# Editing a nanobody against the transcriptional regulator TrmB

The starting design was a 112-residue nanobody modelled against TrmB, a transcriptional regulator from Natrialbaceae. All structures and binding effects described here were computed, and none was measured.

Target sequence: MSQRQQRRRENEHGLEIDAALALLGDDYAQEILAVLIENPATAKELTERCPGSRVTIYRRLNRLEDAGLVETEIRIRSDGNHCERYRLAVEKITVSITEDGFESELRPSDEE

Starting nanobody: EVQLVESGGGLVQAGGSLRLSCVASGITDSLYYMAWYRQPPGNERDWVATIKGDKLWYADSVKGRFTVSRDNAKNTLYLQMNSLEPEDTATYYCWDQYYDIWGQGTLVTVSS

Predicted structure:
């Protein structure tokens, strides 16, 4: 079954899939993802539109990024302004329930 | 309670080196997204460097001379400053994006 060996399948230890599944079930993460499904968003927009404290939003964003569900573009200009923009990193997640547990496949949202 | 404490500042001759430390207390995972700023005497606070996860950004004025690193076992963020110039004279602050908190600062004076 190695024909599904594609360039961006990132489940090298299974830890990313466990984290991703937990986040897909998390209410705060779901709200963040709902915003990002519509369009990329800045950190300011997410803290304004999503429920939860600033710390709660950032904790979820960090974990979403570590799990591979979200990516962050950061531009720090020479005058010290930080411009953070978040977007979905995956287009599709396929999960199979097997005798050995969950197996998953992530499809990047970007091209090639 | 979360606190940041900078140390390592002092008087150094131009061309010299210093390593600043920022110790985080009351935190288990706060060193993910942090930055160094500096405030020259009589001037506004300027951005110096940022670390987020494994990514690093530096102000143009310090690129190649300053290096940020992190030691999670000691909950410490470092700023290694080499080839110091008199214009590097400032109070240096660390900042944690996660909690939006600042340390008290540590003074660096570079004499010509």
């Amino acid at each position: 079954m190695s024909q599904r060996q594609q360039r961006r399948r990132e489940n090298e230890h299974g830890l990313e899939i466990d984290a991703a599944l937990a986040l897909l079930g998390d209410d705060y993460a779901q709200e963040i993802l709902a915003v990002l499904i519509e369009n990329p968003a800045t950190a300011k927009e997410l803290t304004e539109r999503c429920p939860g404290s600033r710390v709660t939003i950032y904790r979820r964003l960090n974990r979403l990024e570590d799990a591979g569900l979200v990516e962050t573009e950061i531009r720090i200009r020479s005058d010290g302004n930080h411009c953070e923009r978040y977007r979905l990193a995956v287009e599709k997640i396929t999960v199979s329930i097997t005798e050995d547990g969950f197996e998953s496949e992530l499809r990047p949202s970007d091209e090639e | 309670e979360v606190q940041l404490v900078e140390s390592g500042g002092g008087l150094v001759q131009a061309g010299g080196s210093l390593r600043l430390s920022c110790v985080a207390s009351g935190i288990t995972d706060s060193l993910y997204y942090m930055a160094w700023y500096r405030q020259p005497p009589g001037n506004e606070r300027d951005w110096v460097a940022t670390i987020k996860g494994d990514k690093l950004w530096y102000a143009d004025s310090v690129k190649g001379r300053f290096t940020v690193s992190r030691d999670n076992a000691k909950n410490t963020l470092y700023l290694q400053m080499n080839s110091l110039e008199p214009e590097d004279t400032a109070t240096y602050y660390c900042w944690d994006q996660y909690y939006d908190i600042w340390g008290q600062g540590t003074l660096v004076t570079v004499s010509s």

Residues are numbered sequentially along each chain, without an antibody numbering scheme.

The nanobody sat across a helical face of the target and the neighboring strands. On the helical side, CDR1 Tyr32 rested on target Asn62, while CDR3 residues 97 to 100 met target Arg54, Tyr58 and Arg59. On the strands, binder Tyr33, Trp47, Thr50 and Trp57 covered target Ile74, Ile76, Gly80, His82 and Glu84. CDR2 Lys52 spanned both regions, pairing with target Glu65 and hydrogen bonding to target Thr72 and Tyr86.

Each variant was made from, and compared with, the best design so far, called the incumbent.

## p.Tyr33Phe, p.Trp57Phe and p.Asp100Asn

Together, p.Tyr33Phe, p.Trp57Phe and p.Asp100Asn raised predicted affinity, and the variant became the incumbent. In CDR1, Phe33 lacked tyrosine's hydrogen bond to target Glu84 but still packed against it and His82, and added Ile74. In CDR2, Phe57 kept target Ile74 and released Ile76. In CDR3, Asn100 only grazed target Arg54, against which aspartate had packed. The contacts did not explain the gain, and no single edit could be credited.

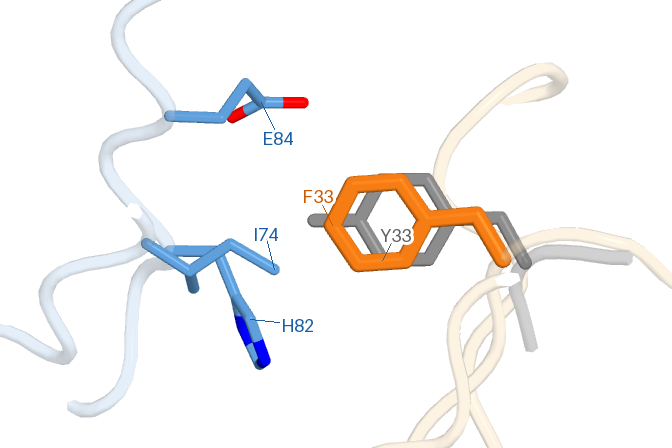
The p.Tyr33Phe edit, with the old side chain in gray, the new one in orange, and target Ile74, His82 and Glu84 in blue. The close-ups each come from a single predicted structure, whose polar contacts are dashed; the text goes by what most predictions agree on, which may be fewer bonds.

## p.Phe33Leu, p.Thr50Lys and p.Tyr98Arg

The variant carrying p.Phe33Leu, p.Thr50Lys and p.Tyr98Arg ranked far lower. It had no reliable placement on the target, so its contacts could not be read. In the incumbent, Phe33 had lain on the target's strands, CDR2 Thr50 had hydrogen bonded to target His82, and CDR3 Tyr98 had engaged target Arg54, Tyr58 and Asn62. Any of these could have mattered.

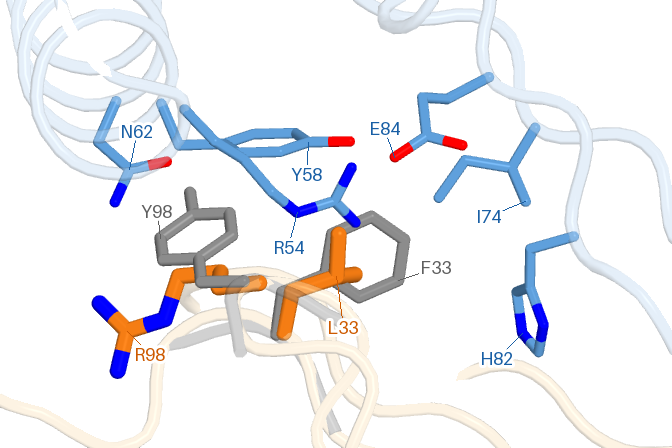
The p.Tyr98Arg and p.Phe33Leu edits laid onto the incumbent's pose, with target Arg54, Tyr58, Asn62, Ile74, His82 and Glu84.

## p.Tyr98Arg

Alone, p.Tyr98Arg was computed to be strongly unfavorable. The binding pose again became uncertain, so this edit could have accounted for the preceding result by itself. Tyrosine had packed against target Tyr58 and Asn62. A long, positive side chain was plausibly a poor replacement on a surface bordered by target Arg54 and Arg59.

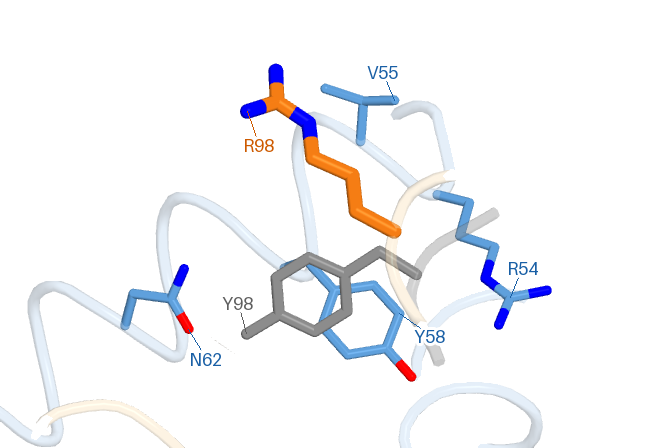
The p.Tyr98Arg edit with target Arg54, Val55, Tyr58 and Asn62.

## p.Gln97Arg

With p.Gln97Arg in CDR3, predicted affinity rose, and the edit was carried forward. Glutamine had hydrogen bonded to target Tyr58 and Glu84 and, through a backbone bond, to Arg54. Arginine kept the Tyr58 and Arg54 bonds, formed a salt bridge with Glu84 and reached the backbone of target His82. These additions apparently outweighed the like charge of nearby Arg54. The same amino acid had thus given opposite outcomes at adjacent positions, perhaps because here it had an acidic partner.

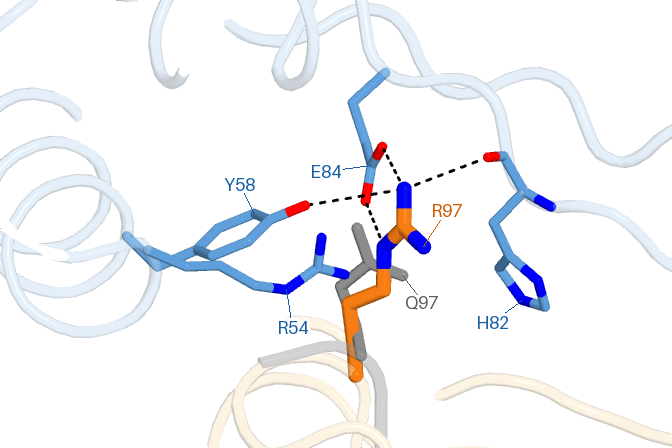
The p.Gln97Arg edit with target Arg54, Tyr58, His82 and Glu84.

## p.Tyr98Trp

The p.Tyr98Trp variant underperformed in silico. Tryptophan still packed against target Tyr58 and Asn62, and added Arg59 and a backbone hydrogen bond with Arg54. However, tyrosine's hydrogen bond to Asn62 disappeared, as did the backbone bond between binder Arg97 and Arg54. The larger ring may have strained the loop's fit.

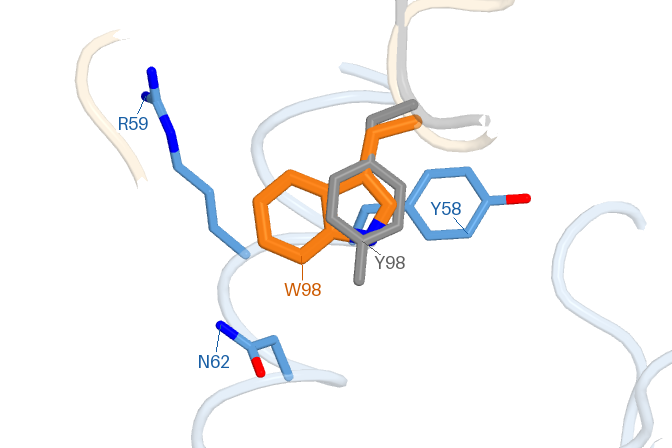
The p.Tyr98Trp edit with target Tyr58, Arg59 and Asn62.

## p.Tyr98Val

Predicted affinity rose sharply with p.Tyr98Val, which gave a new incumbent. Valine left target Asn62, packed against Val55 and Tyr58, and made a backbone hydrogen bond with Arg54. Binder Tyr32 also switched its hydrogen bond from target Asp66 to Glu65. Removing a bulky ring may have let both loops settle better against the helical face.

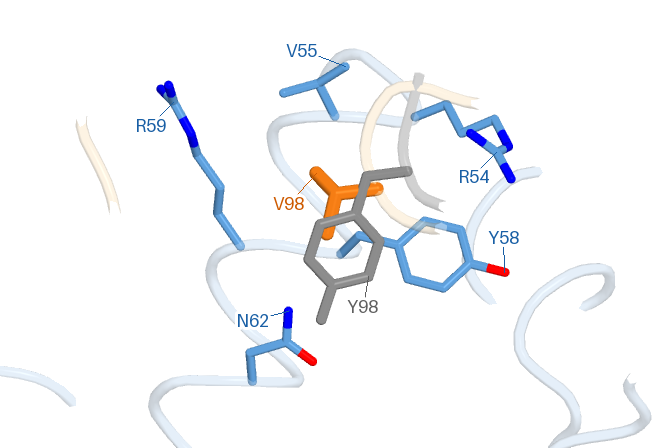
The p.Tyr98Val edit with target Arg54, Val55, Tyr58, Arg59 and Asn62.

## p.Phe33Leu, p.Lys52Ser and p.Val98Ile

The predicted effect of p.Phe33Leu, p.Lys52Ser and p.Val98Ile was strongly negative. Ile98 reproduced valine's contacts, but Leu33 lost target His82 and kept only Glu84. Serine at 52 was too short and uncharged to replace lysine's salt bridge with target Glu65, and the hydrogen bond to target Thr72 went too. Those losses were likely causes, although none was isolated.

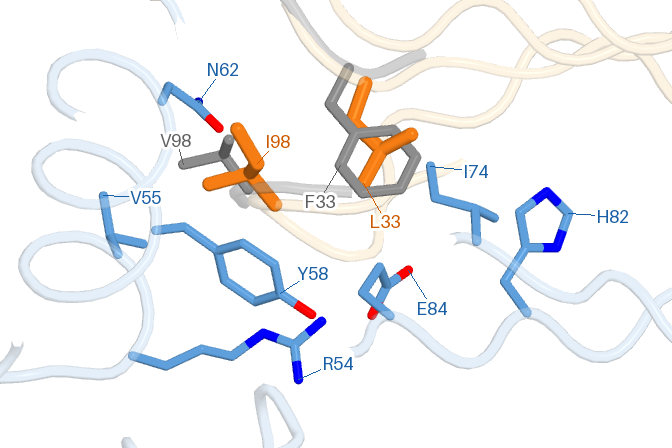
The p.Val98Ile and p.Phe33Leu edits with target Arg54, Val55, Tyr58, Asn62, Ile74, His82 and Glu84.

## p.Tyr32Leu, p.Phe57Met and p.Arg97Lys

Combining p.Tyr32Leu, p.Phe57Met and p.Arg97Lys gave a variant that ranked lower. Leu32 touched target Arg59 and Asn62 but left Glu65 and Asp66. Met57 covered target Ile74 and Ile76, as phenylalanine did in the incumbent. Lys97 preserved the salt bridge with target Glu84 but lacked arginine's hydrogen bonds to Tyr58 and the His82 backbone. The lost polar contacts at either 32 or 97 could have been responsible.

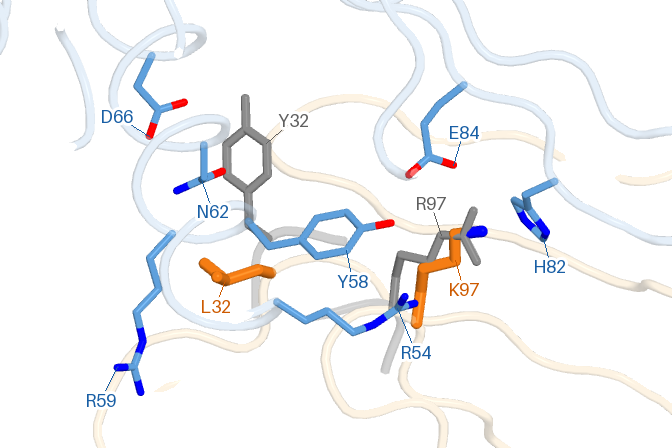
The p.Arg97Lys and p.Tyr32Leu edits with target Arg54, Tyr58, Arg59, Asn62, Asp66, His82 and Glu84.

## p.Val98Gly

After p.Val98Gly, predicted affinity was essentially unchanged, and valine stayed. Glycine retained the backbone bond with target Arg54 but gave up packing against Val55 and Tyr58, while binder Phe33 picked up Tyr58. This suggested that valine's earlier advantage came more from shedding bulk and allowing the backbone bond than from its own packing.

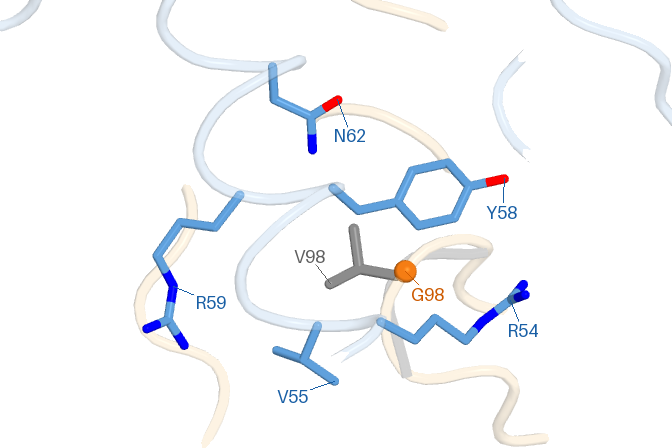
The p.Val98Gly edit with target Arg54, Val55, Tyr58, Arg59 and Asn62.

## p.Thr28Val, p.Phe33Tyr and p.Thr50Lys

The combination of p.Thr28Val, p.Phe33Tyr and p.Thr50Lys underperformed badly in silico, and no dependable pose emerged. CDR1 Thr28 had only brushed target Arg59, and tyrosine at 33 had been accommodated in the starting design. That left Lys50, a long, charged replacement for a small residue bonded to target His82, as the leading but unproven suspect.

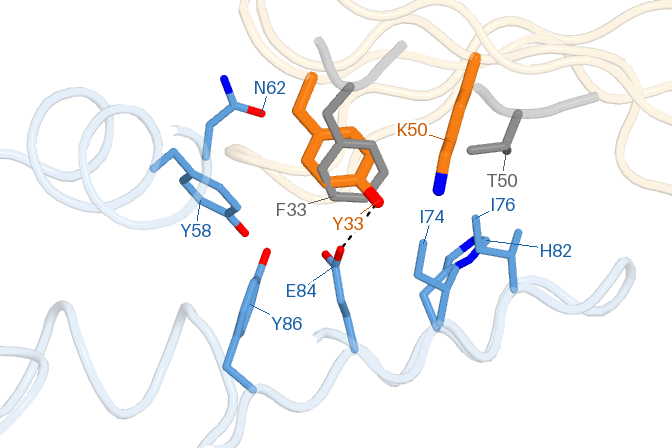
The p.Phe33Tyr and p.Thr50Lys edits with target Tyr58, Asn62, Ile74, Ile76, His82, Glu84 and Tyr86.

## p.Tyr32Asp

Predicted affinity fell with p.Tyr32Asp. Tyrosine had lain across target Asn62, Glu65 and Asp66 and hydrogen bonded to Glu65. Aspartate packed only against Asn62 and put a negative charge beside both acids, which probably added repulsion to the lost packing. Binder Lys52 also lost its hydrogen bond to target Thr72.

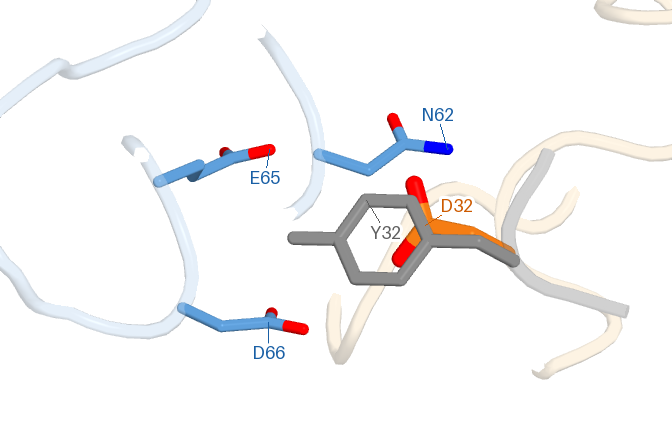
The p.Tyr32Asp edit with target Asn62, Glu65 and Asp66.

## p.Tyr99His

In CDR3, p.Tyr99His was computed to be unfavorable. Like tyrosine, histidine packed against target Val55 and hydrogen bonded to Arg59, so the contacts offered no explanation for the decline.

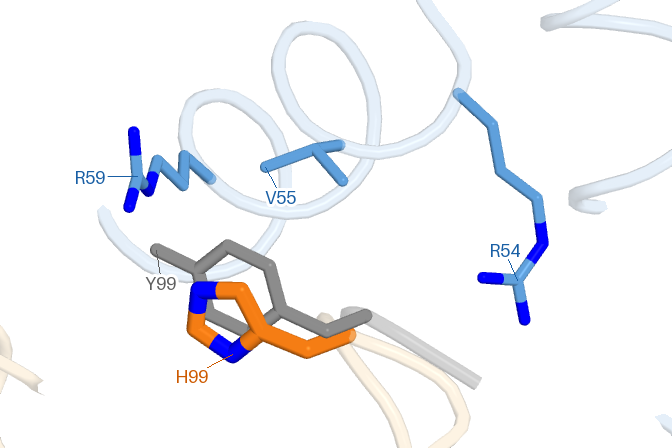
The p.Tyr99His edit with target Arg54, Val55 and Arg59.

## p.Tyr32Trp

The p.Tyr32Trp variant ranked lower than the incumbent. Tryptophan packed against target Asn62 and Asp66 and hydrogen bonded to Asn62, but no longer touched Glu65. Leucine and aspartate had also lost the Glu65 hydrogen bond, which pointed to the value of tyrosine's hydroxyl and its reach.

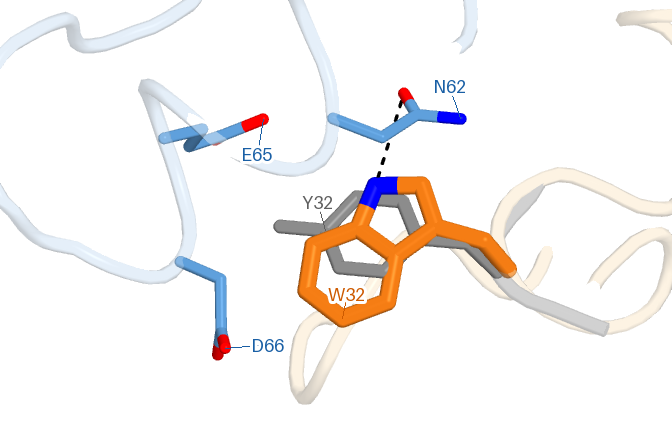
The p.Tyr32Trp edit with target Asn62, Glu65 and Asp66.

## p.Tyr99Arg

For p.Tyr99Arg, the predicted effect was negative. Arginine gave up tyrosine's packing against target Val55 and its hydrogen bond to Arg59, and instead brought a positive charge close to Arg59. Both lost contact and repulsion probably contributed.

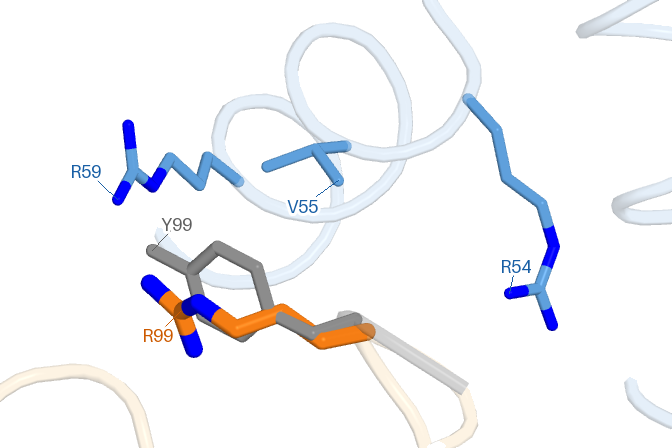
The p.Tyr99Arg edit with target Arg54, Val55 and Arg59.

## p.Tyr32Pro, p.Ala35Leu and p.Tyr99Asp

With p.Tyr32Pro, p.Ala35Leu and p.Tyr99Asp, predicted affinity fell steeply. Pro32 kept only target Asn62 and may have distorted CDR1. Leu35 pressed against target His82, which alanine had scarcely reached, while binder Phe33 lost that contact. Asp99 left target Val55 and formed a salt bridge with Arg59, but binder Asp29 lost its own bridge to that arginine. The new ion pair therefore only replaced an existing one, and the blame could not be apportioned.

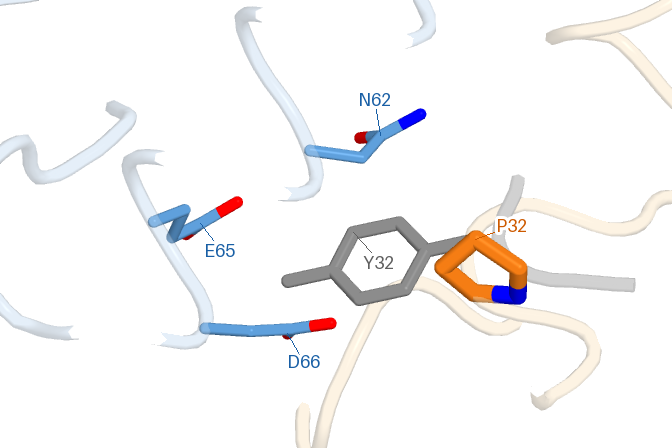
The p.Tyr32Pro edit with target Asn62, Glu65 and Asp66.

## p.Arg97Glu, p.Tyr99Arg and p.Asn100Phe

The CDR3 edits p.Arg97Glu, p.Tyr99Arg and p.Asn100Phe were computed to be strongly unfavorable together. Glu97 gained a salt bridge with target Arg54, but faced the like charge of Glu84 and lost the bonds to Tyr58 and His82. Arg99, already unfavorable alone, made no lasting contact. Phe100 packed against target Arg54 without rescuing the variant. The charge reversal at 97 plausibly deepened the loss.

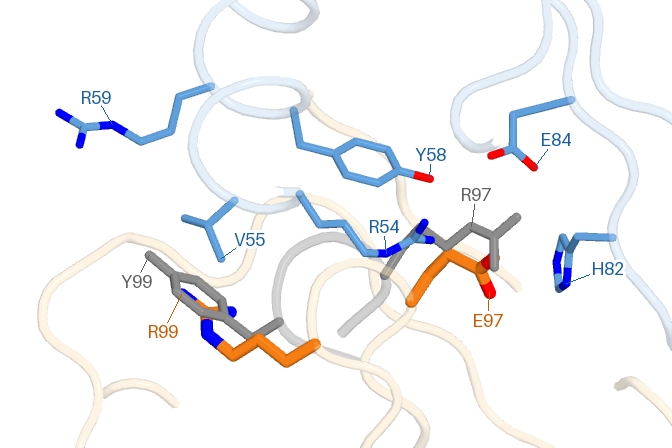
The p.Arg97Glu and p.Tyr99Arg edits with target Arg54, Val55, Tyr58, Arg59, His82 and Glu84.

## The resulting design

The best design overall carried p.Tyr33Phe, p.Trp57Phe, p.Gln97Arg, p.Tyr98Val and p.Asp100Asn. It ranked far higher than the starting design, and its interface was predicted with confidence.

Final nanobody: EVQLVESGGGLVQAGGSLRLSCVASGITDSLYFMAWYRQPPGNERDWVATIKGDKLFYADSVKGRFTVSRDNAKNTLYLQMNSLEPEDTATYYCWDRVYNIWGQGTLVTVSS

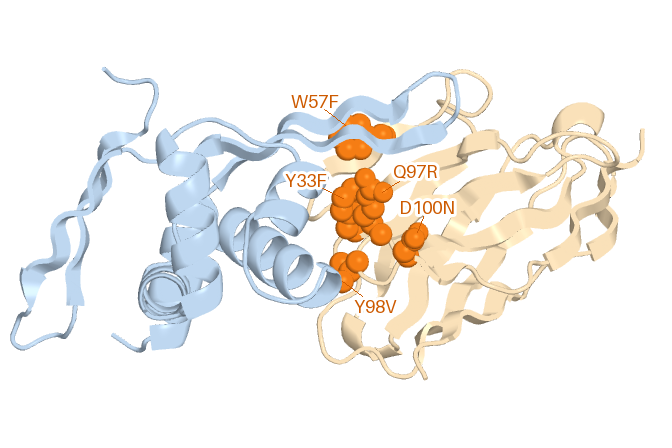
The whole final complex, with the target in pale blue, the binder in pale orange and the side chains that differ from the start as orange spheres.

## What this target wants from a binder

The predictions favored a CDR3 with arginine at 97 to link target Tyr58, His82 and Glu84, a small, uncharged residue at 98 that allowed a backbone bond with target Arg54, and tyrosine at 99 against target Val55 and Arg59. They also favored tyrosine at 32, reaching target Glu65.

Other support came from positions never edited alone, so their preferences were less certain. Binder Lys52 and Lys55 paired with target Glu65, and Asp29 with target Arg59. Binder Phe33, Tyr37, Thr50 and Trp95 surrounded target His82, while Trp47 and Phe57 supplied aromatic packing for the target's Ile74 and Ile76 patch.

The predictions disfavored large rings at 98, arginine at 98 or 99 near the target's arginines, and an acid at 32 beside its acids. Lysine at 50, serine at 52 and glutamate at 97 appeared only in combinations that ranked far lower, and were best treated with caution.